The starting design is a 114-residue nanobody set against phosphinothricin N-acetyltransferase from Streptomyces. All structures and outcomes here are computed, so "stronger" and "weaker" describe the predicted quality of an interface that no experiment has tested.

Target sequence: MSTEVQVRPGDEGDLDALTEIYNHYVRTTPVTFDTVALTPGERRPWLLSHPEDGPHRLMVATEAAPDTSAPRVLGYATSGPHRARPAYATSVETSVYVAPDAGRRGIGTLLYDALFTALSGQDLHRAYAGITQPNEASVRLHARFGFRPVGTFREVGRKFGRYWDVAWFEKEL

Starting nanobody: QVQLVESGGGLVQVGGSLRLSCVVSGSVFDVISMGWYRQAPGKRREMVADIVDSGLKAYAGSVKGRFTISRDNAKKTSYLQMNNVKPEDTGVYYCRLLAGDDYWGQGTQVTVSS

Predicted starting complex, target first:
Amino acid sequence: MSTEVQVRPGDEGDLDALTEIYNHYVRTTPVTFDTVALTPGERRPWLLSHPEDGPHRLMVATEAAPDTSAPRVLGYATSGPHRARPAYATSVETSVYVAPDAGRRGIGTLLYDALFTALSGQDLHRAYAGITQPNEASVRLHARFGFRPVGTFREVGRKFGRYWDVAWFEKEL
Amino acid sequence: QVQLVESGGGLVQVGGSLRLSCVVSGSVFDVISMGWYRQAPGKRREMVADIVDSGLKAYAGSVKGRFTISRDNAKKTSYLQMNNVKPEDTGVYYCRLLAGDDYWGQGTQVTVSS
């Protein structure tokens, strides 16, 4: 059954839901190298760093929730700074997180479609994504959106008692 | 040589209905999404509806429940059914296809009169 969704810029009303999606991955996966779950208060500066205009964006996907008055957040995608030094200002780093029970519905495709549409016309030149390996689904998603492999940082992080590779990908904007 | 041609725009009274069509000509591969966007005078272009290759549909909150996106892959056509239109729906409606490259139609005017 096809569930209709909405896609919009994220706002402060999303903070709790976005924090809980992120924390799922913090606690249970190497997808992020944060190792300790964050409070919504700790995540608030991250949310506020994504205004509704400019190169650093936050898109959220939501659906109606029959048991509550608030829509359920299905996932989010962001663009953020790649590096701090000013010459990097035309490069962004992107990521996408889908709620664990919302997988395999095309939410990641929808979010990246919305994100890259929002970035169109900005003074940007390259997007980068680091993908902890293995993650075949994420690699396929990024390839569909024009990301190409740059290289792999082998065993660059440690989490859950083992070392993880991060493969880096590049997209022209 | 891919072209998108919108049709079905025009004048419609508040509360009325209108159906927009977008026909894709030319060969495209790896269609990711088809969508409808609109731009009112003095405003930014905004997404109205999008359908991704999985069949998942997304709508702007302002049109959910009133507008429906659909597609006919055999005819290479997407549709936007606009029901119960409001004055704020007035604008130029653009068809969009994402398939490797990002393709846009020329736009069709929709004007909602009271």

Residues are numbered sequentially along each chain, without an antibody numbering scheme. The nanobody's CDR2 runs alongside the target's strand at V5 and covers the helix bearing T109 and L110. CDR1 meets the target's R144 and F145, while CDR3 and the framework's Y37 reach the stretch of helix at D113 and T117.

## Trial 1: CDR2 position 57

What does K57R do to the starting design?

It leaves predicted binding about the same. The binder's K57 makes a backbone hydrogen bond with the target's V5. Arginine keeps this, adds hydrogen bonding to T3 and forms a salt bridge with E4. These extra contacts lie near the target's N-terminus, where exposure to water may limit their value. The starting design remains the current lead.

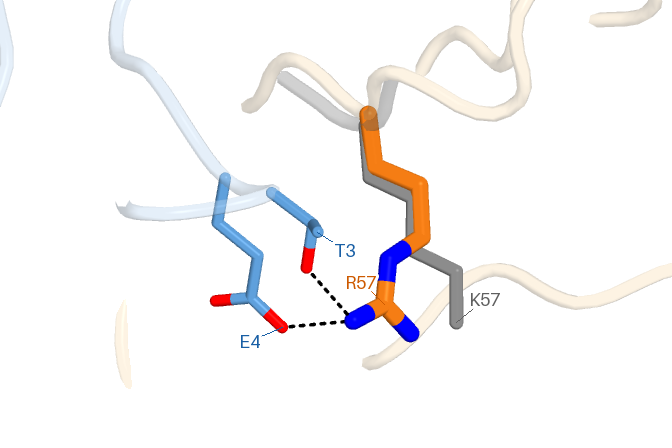
K57R near the target's T3 and E4, with the old side chain in gray, the new one in orange and target residues in blue. The close-ups each come from a single predicted structure, whose polar contacts are dashed; the text follows the consensus of the predictions, so the two can differ.

## Trial 2: positions 33 and 96

How does the design fare with S33N+R96N?

It is expected to be a far weaker binder. In the current lead, S33 of CDR1 hydrogen bonds to the target's D113, while R96 of CDR3 forms a salt bridge with D113 and a hydrogen bond with T117. The variant cannot be placed reliably on the target. Losing the positive partner of D113 is a plausible cause, though this trial cannot separate the two mutations. Neither is kept.

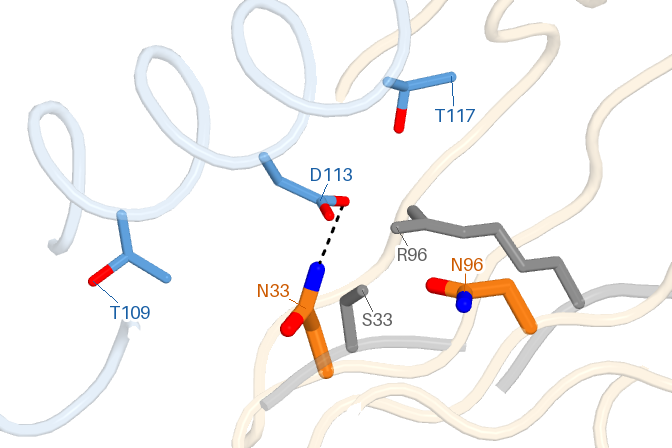
S33N+R96N with the target's T109, D113 and T117.

## Trial 3: positions 54 and 98

What comes of S54E+L98Y?

This pair outperforms the current lead in silico. In CDR2, S54 hydrogen bonds to the backbone of the target's R105. The longer, negative glutamate instead lies against G106, hydrogen bonds to T109 and forms a salt bridge with R144. In CDR3, L98 only grazes the target's D113 and F145, whereas tyrosine rests against F145, an aromatic partner for its ring.

The backbone hydrogen bond from the binder's V31 to R144 is lost. Either mutation or both could account for the net gain, and both are carried forward in the new lead.

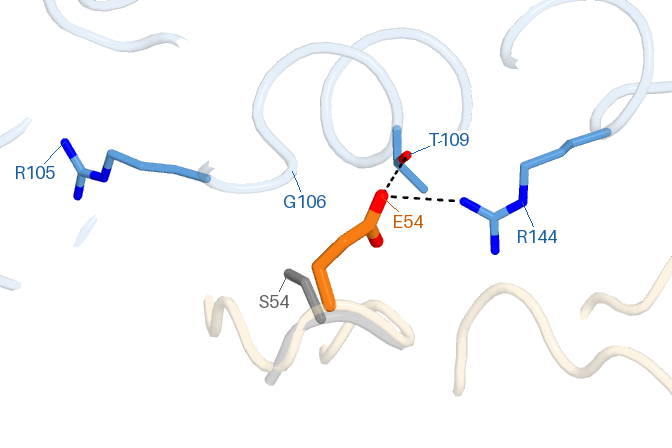
S54E with the target's R105, G106, T109 and R144.

## Trial 4: CDR2 positions 53 and 58

Where does D53L+A58G leave the design?

It underperforms by a wide margin in silico. The binder's D53 forms a salt bridge with the target's R144, and A58 nestles against V5 and L110. Leucine cannot pair with a charge, and glycine removes a methyl group while loosening the backbone. Either could explain why the variant finds no dependable binding position. The current lead stays.

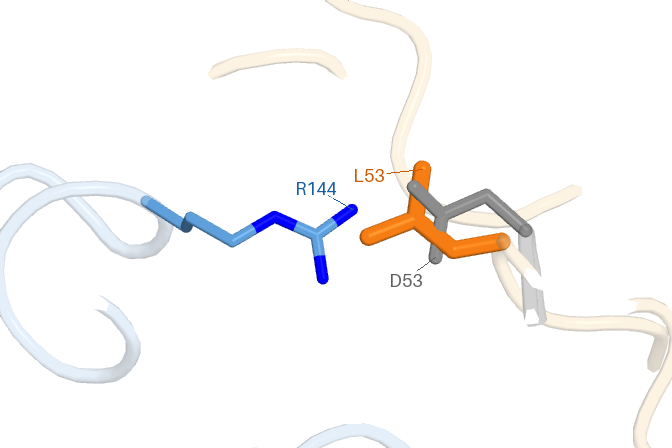
D53L by the target's R144, with the variant laid onto the earlier design's pose.

## Trial 5: positions 32 and 96

What is the effect of I32T+R96A?

Predicted binding is much weaker, and the pair is dropped. I32 in CDR1 lies against the target's R144 and F145, and threonine offers that patch less hydrophobic surface. Alanine at 96 can reproduce neither the salt bridge to D113 nor the hydrogen bond to T117. No trustworthy complex emerges, and with R96 replaced again, the cost of I32T itself is unknown.

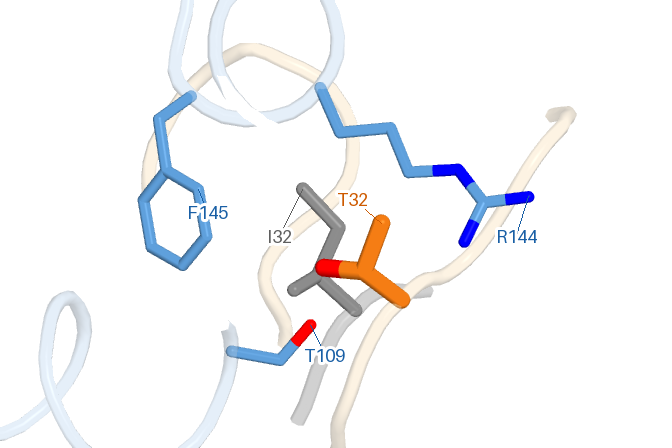
I32T with the target's T109, R144 and F145.

## Trial 6: CDR2 position 57

How does K57M compare with the current lead?

The two perform about equally in silico. In this lead, the binder's K57 only brushes the target's V5, and methionine does the same. Elsewhere, the binder's K64 comes to rest against the target's E4. The positive charge at 57 appears dispensable, but removing it brings no benefit, so lysine stays.

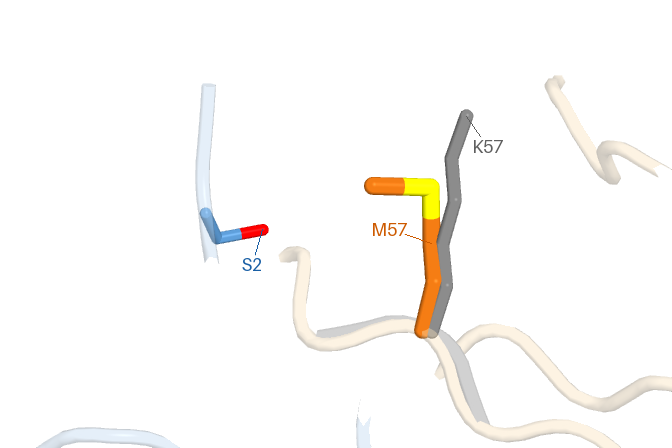
K57M near the target's S2.

## Trial 7: CDR3 position 96

What happens with R96T alone?

The variant is expected to be a much weaker binder. Threonine is short and neutral, ill suited to replace an arginine that spans the target's D113 and T117, and the model no longer settles on a convincing complex. This trial isolates position 96. Together with the asparagine and alanine variants, it suggests that the site depends on arginine's reach and positive charge. R96 is retained.

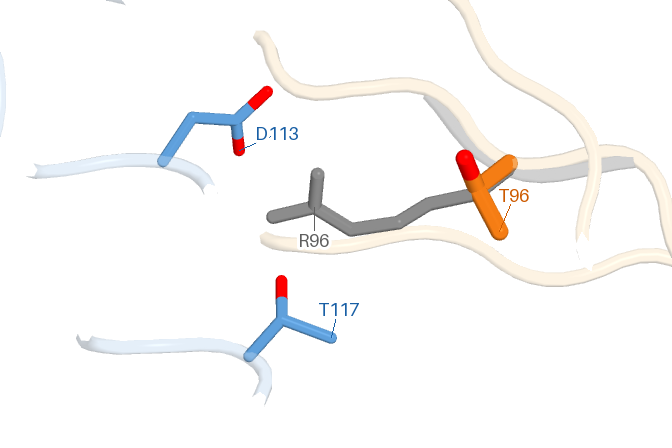
R96T by the target's D113 and T117, with the variant laid onto the earlier design's pose.

## Trial 8: CDR2 position 58

What difference does A58V make?

A large one: it falls far below the current lead in silico. The binder's A58 fits against the target's V5 and L110. With valine, the nanobody adopts a different pose, in which residue 58 touches the target's R27 instead. The original space probably suits a methyl group and has no room for a branched side chain, even a hydrophobic one. Alanine stays.

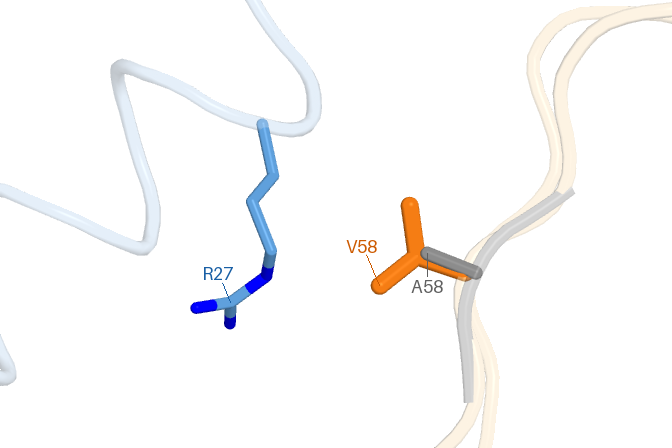
A58V by the target's R27, with the old binder laid onto the new pose.

## Trial 9: CDR2 position 59

How does Y59T turn out?

It underperforms severely in silico and is not kept. The binder's Y59 lies against the target's E4 and pairs backbone to backbone with V5. The threonine variant has no reliable placement. Since threonine could in principle make the same backbone bond, the likely loss is the large ring, which may both cover E4 and hold this stretch of the binder in shape.

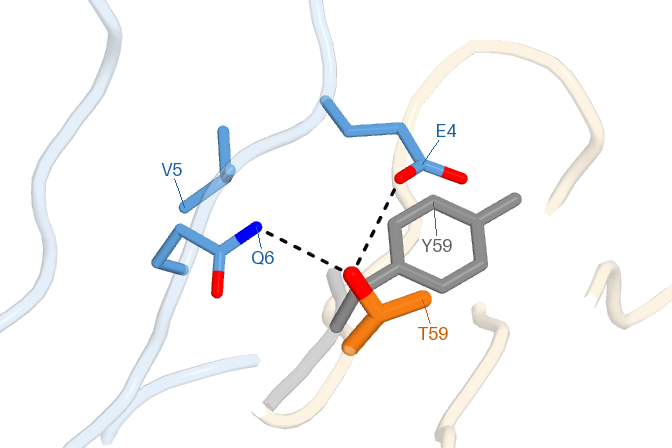
Y59T with the target's E4, V5 and Q6.

## Trial 10: positions 57 and 98

What does the model make of K57F+Y98V?

A far weaker binder is expected, with no well-defined complex. The binder's K57 has only a marginal contact with the target's V5, while Y98 rests on F145. Shrinking the tyrosine to valine may give up useful aromatic contact, but phenylalanine at 57 could also be disruptive, despite the tolerance for arginine and methionine there. The current lead is unchanged.

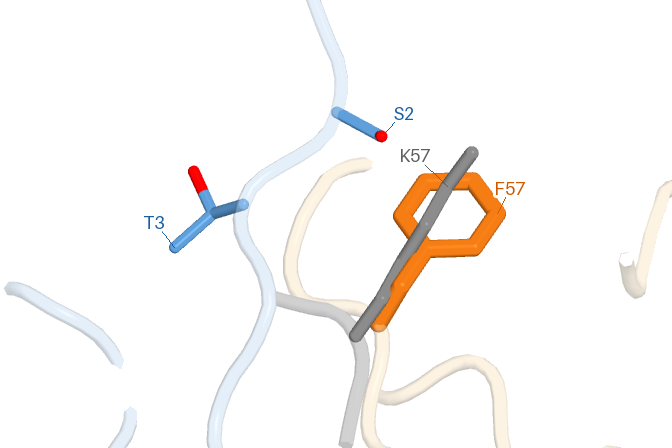
K57F near the target's S2 and T3.

## Trial 11: CDR2 position 50

What follows from D50N?

The variant is expected to be a stronger binder. The binder's D50 touches the target's L110 but also puts a negative charge close to the negative D113. Asparagine is nearly the same size, is neutral and donates a hydrogen bond to D113. Turning a repulsion into a favorable contact probably explains the gain. The backbone bond from the binder's V31 to R144 also returns, and D50N joins the current lead.

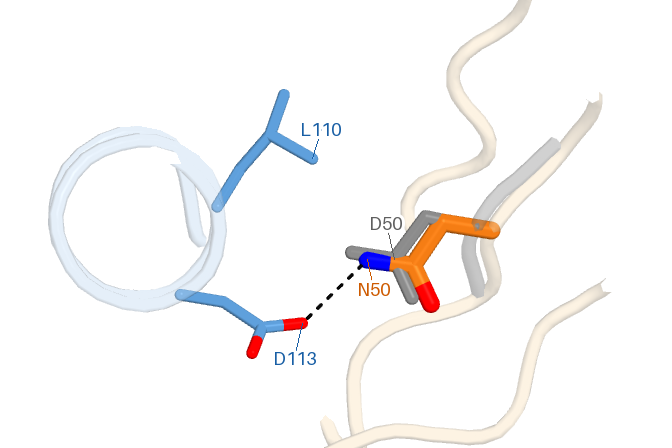
D50N with the target's L110 and D113.

## Trial 12: CDR2 positions 58 and 59

How does A58Y+Y59T perform?

It greatly underperforms in silico. The nanobody shifts to another pose, where Y58 meets the target's R27 in place of V5 and L110. T59 has no lasting contact with the target, so the hold that Y59 has on E4 and V5 is gone. Crowding at 58 would fit the valine result, but Y59T is already damaging alone, so the share due to A58Y is uncertain. Both are discarded.

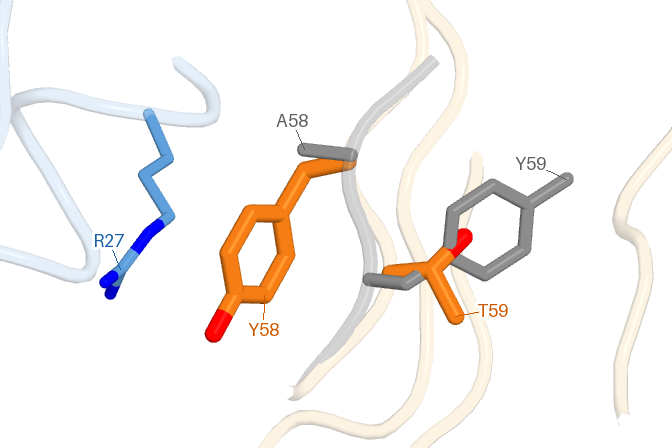
A58Y+Y59T by the target's R27, with the old binder laid onto the new pose.

## Trial 13: CDR2 position 57

What does K57R do in the current lead?

Predicted binding is again essentially unchanged. Both lysine and arginine merely skim the target's V5, and the contacts with T3 and E4 from the first trial do not reappear. The binder's V31 loses its backbone bond to R144 at no evident cost. Lysine is kept.

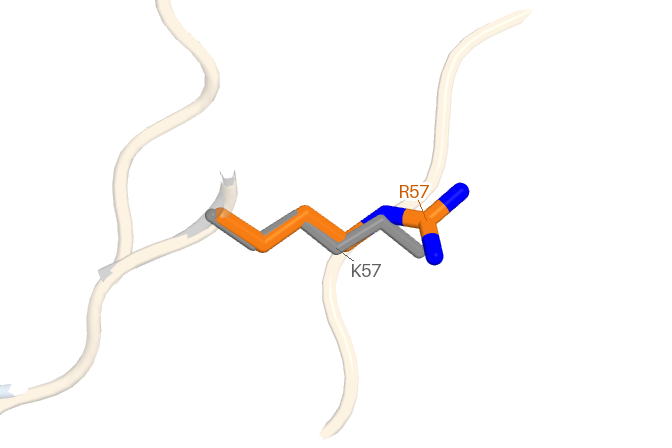
K57R, with no target residue close enough to be drawn.

## Trial 14: CDR2 positions 52 and 59

What is the result of V52R+Y59Q?

The pair is expected to bind far more weakly and yields no credible pose. The binder's V52 sits against the target's T109 and L110, a spot that a long, charged arginine may overfill. Glutamine at 59 removes the ring that lies along E4, as threonine does. Either mutation might be enough to cause the drop, and neither is carried forward.

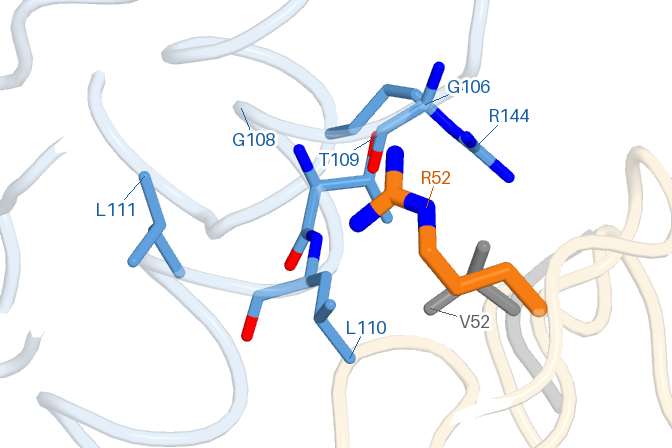
V52R among the target's G106, G108, T109, L110, L111 and R144, with the variant laid onto the earlier design's pose.

## Trial 15: CDR1 position 29

Does F29D alter the prediction?

Hardly: the variant is level with the current lead in silico. Neither phenylalanine nor aspartate at this binder position keeps in contact with the target, which probably explains why so drastic a change in chemistry goes unnoticed. F29 stays.

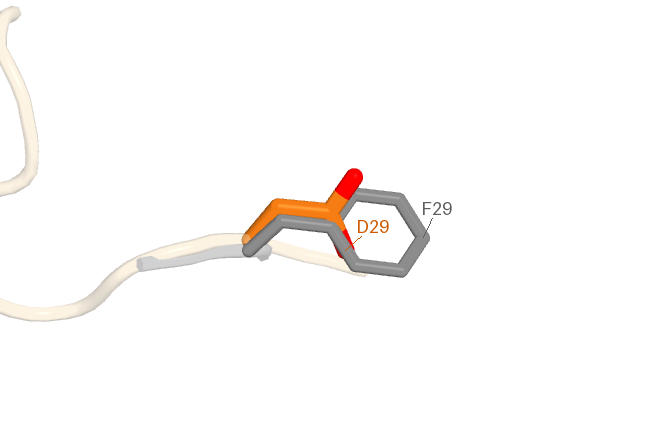
F29D, with no target residue near enough to be drawn.

## Trial 16: CDR1 position 30

What about D30N?

It is expected to bind about as well as the current lead, and is not adopted. The binder's D30 forms a salt bridge with the target's R144 in the starting design, but has no persistent target contact in this lead. Asparagine has none either. The binder's V31 again loses its backbone bond to R144, suggesting that this bond matters little.

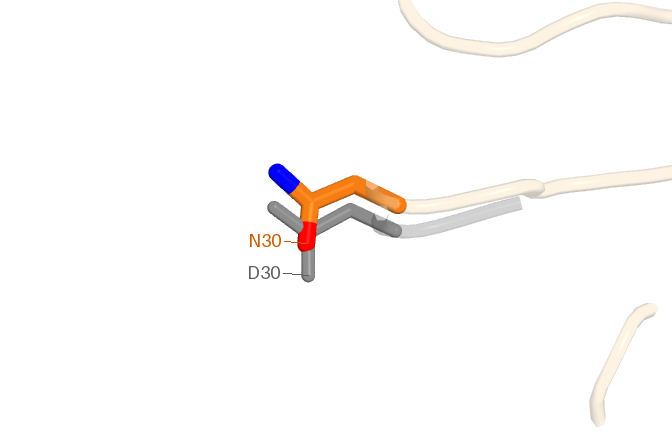
D30N, with no target residue within range to be drawn.

## The final design

The best design overall carries D50N+S54E+L98Y. It is expected to be a far stronger binder than the starting design, and its interface is predicted with confidence. In this model, the binder's Y98 also hydrogen bonds to the target's K171.

Final nanobody: QVQLVESGGGLVQVGGSLRLSCVVSGSVFDVISMGWYRQAPGKRREMVANIVDEGLKAYAGSVKGRFTISRDNAKKTSYLQMNNVKPEDTGVYYCRLYAGDDYWGQGTQVTVSS

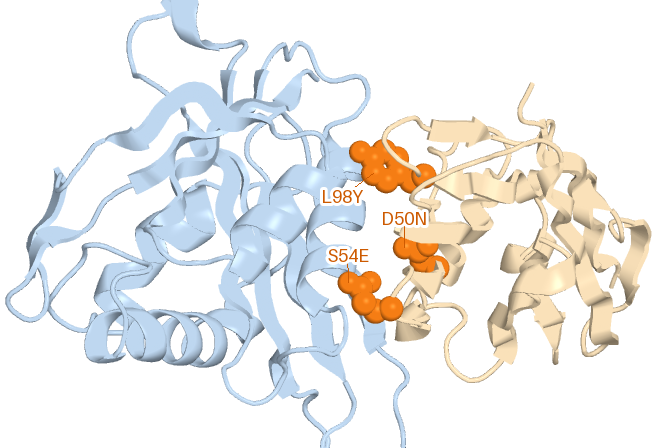
The whole final complex, with the target in pale blue, the binder in pale orange and the side chains that differ from the start as orange spheres.

## What this target wants from a binder

The predictions favor surrounding the target's D113 with positive or neutral hydrogen bond donors: the binder's R96, which also reaches T117, along with S33 and N50. Near the target's R144 they favor the acidic D53 and E54, and against F145 the hydrophobic I32 and aromatic Y98. The support is most direct for R96 and N50, since the others are changed only in pairs.

Along the target's E4, V5, T109 and L110, the predictions favor close fit: a small alanine at binder position 58 and a tyrosine at 59, each backed by a single-mutation trial, with V52 and L56 supplying further hydrophobic contact. Positions 29, 30 and 57 show no gain from the substitutions tried. The changes to avoid, as far as these models show, are a negative charge beside D113, a short neutral residue at 96, added bulk at 58 and loss of the ring at 59.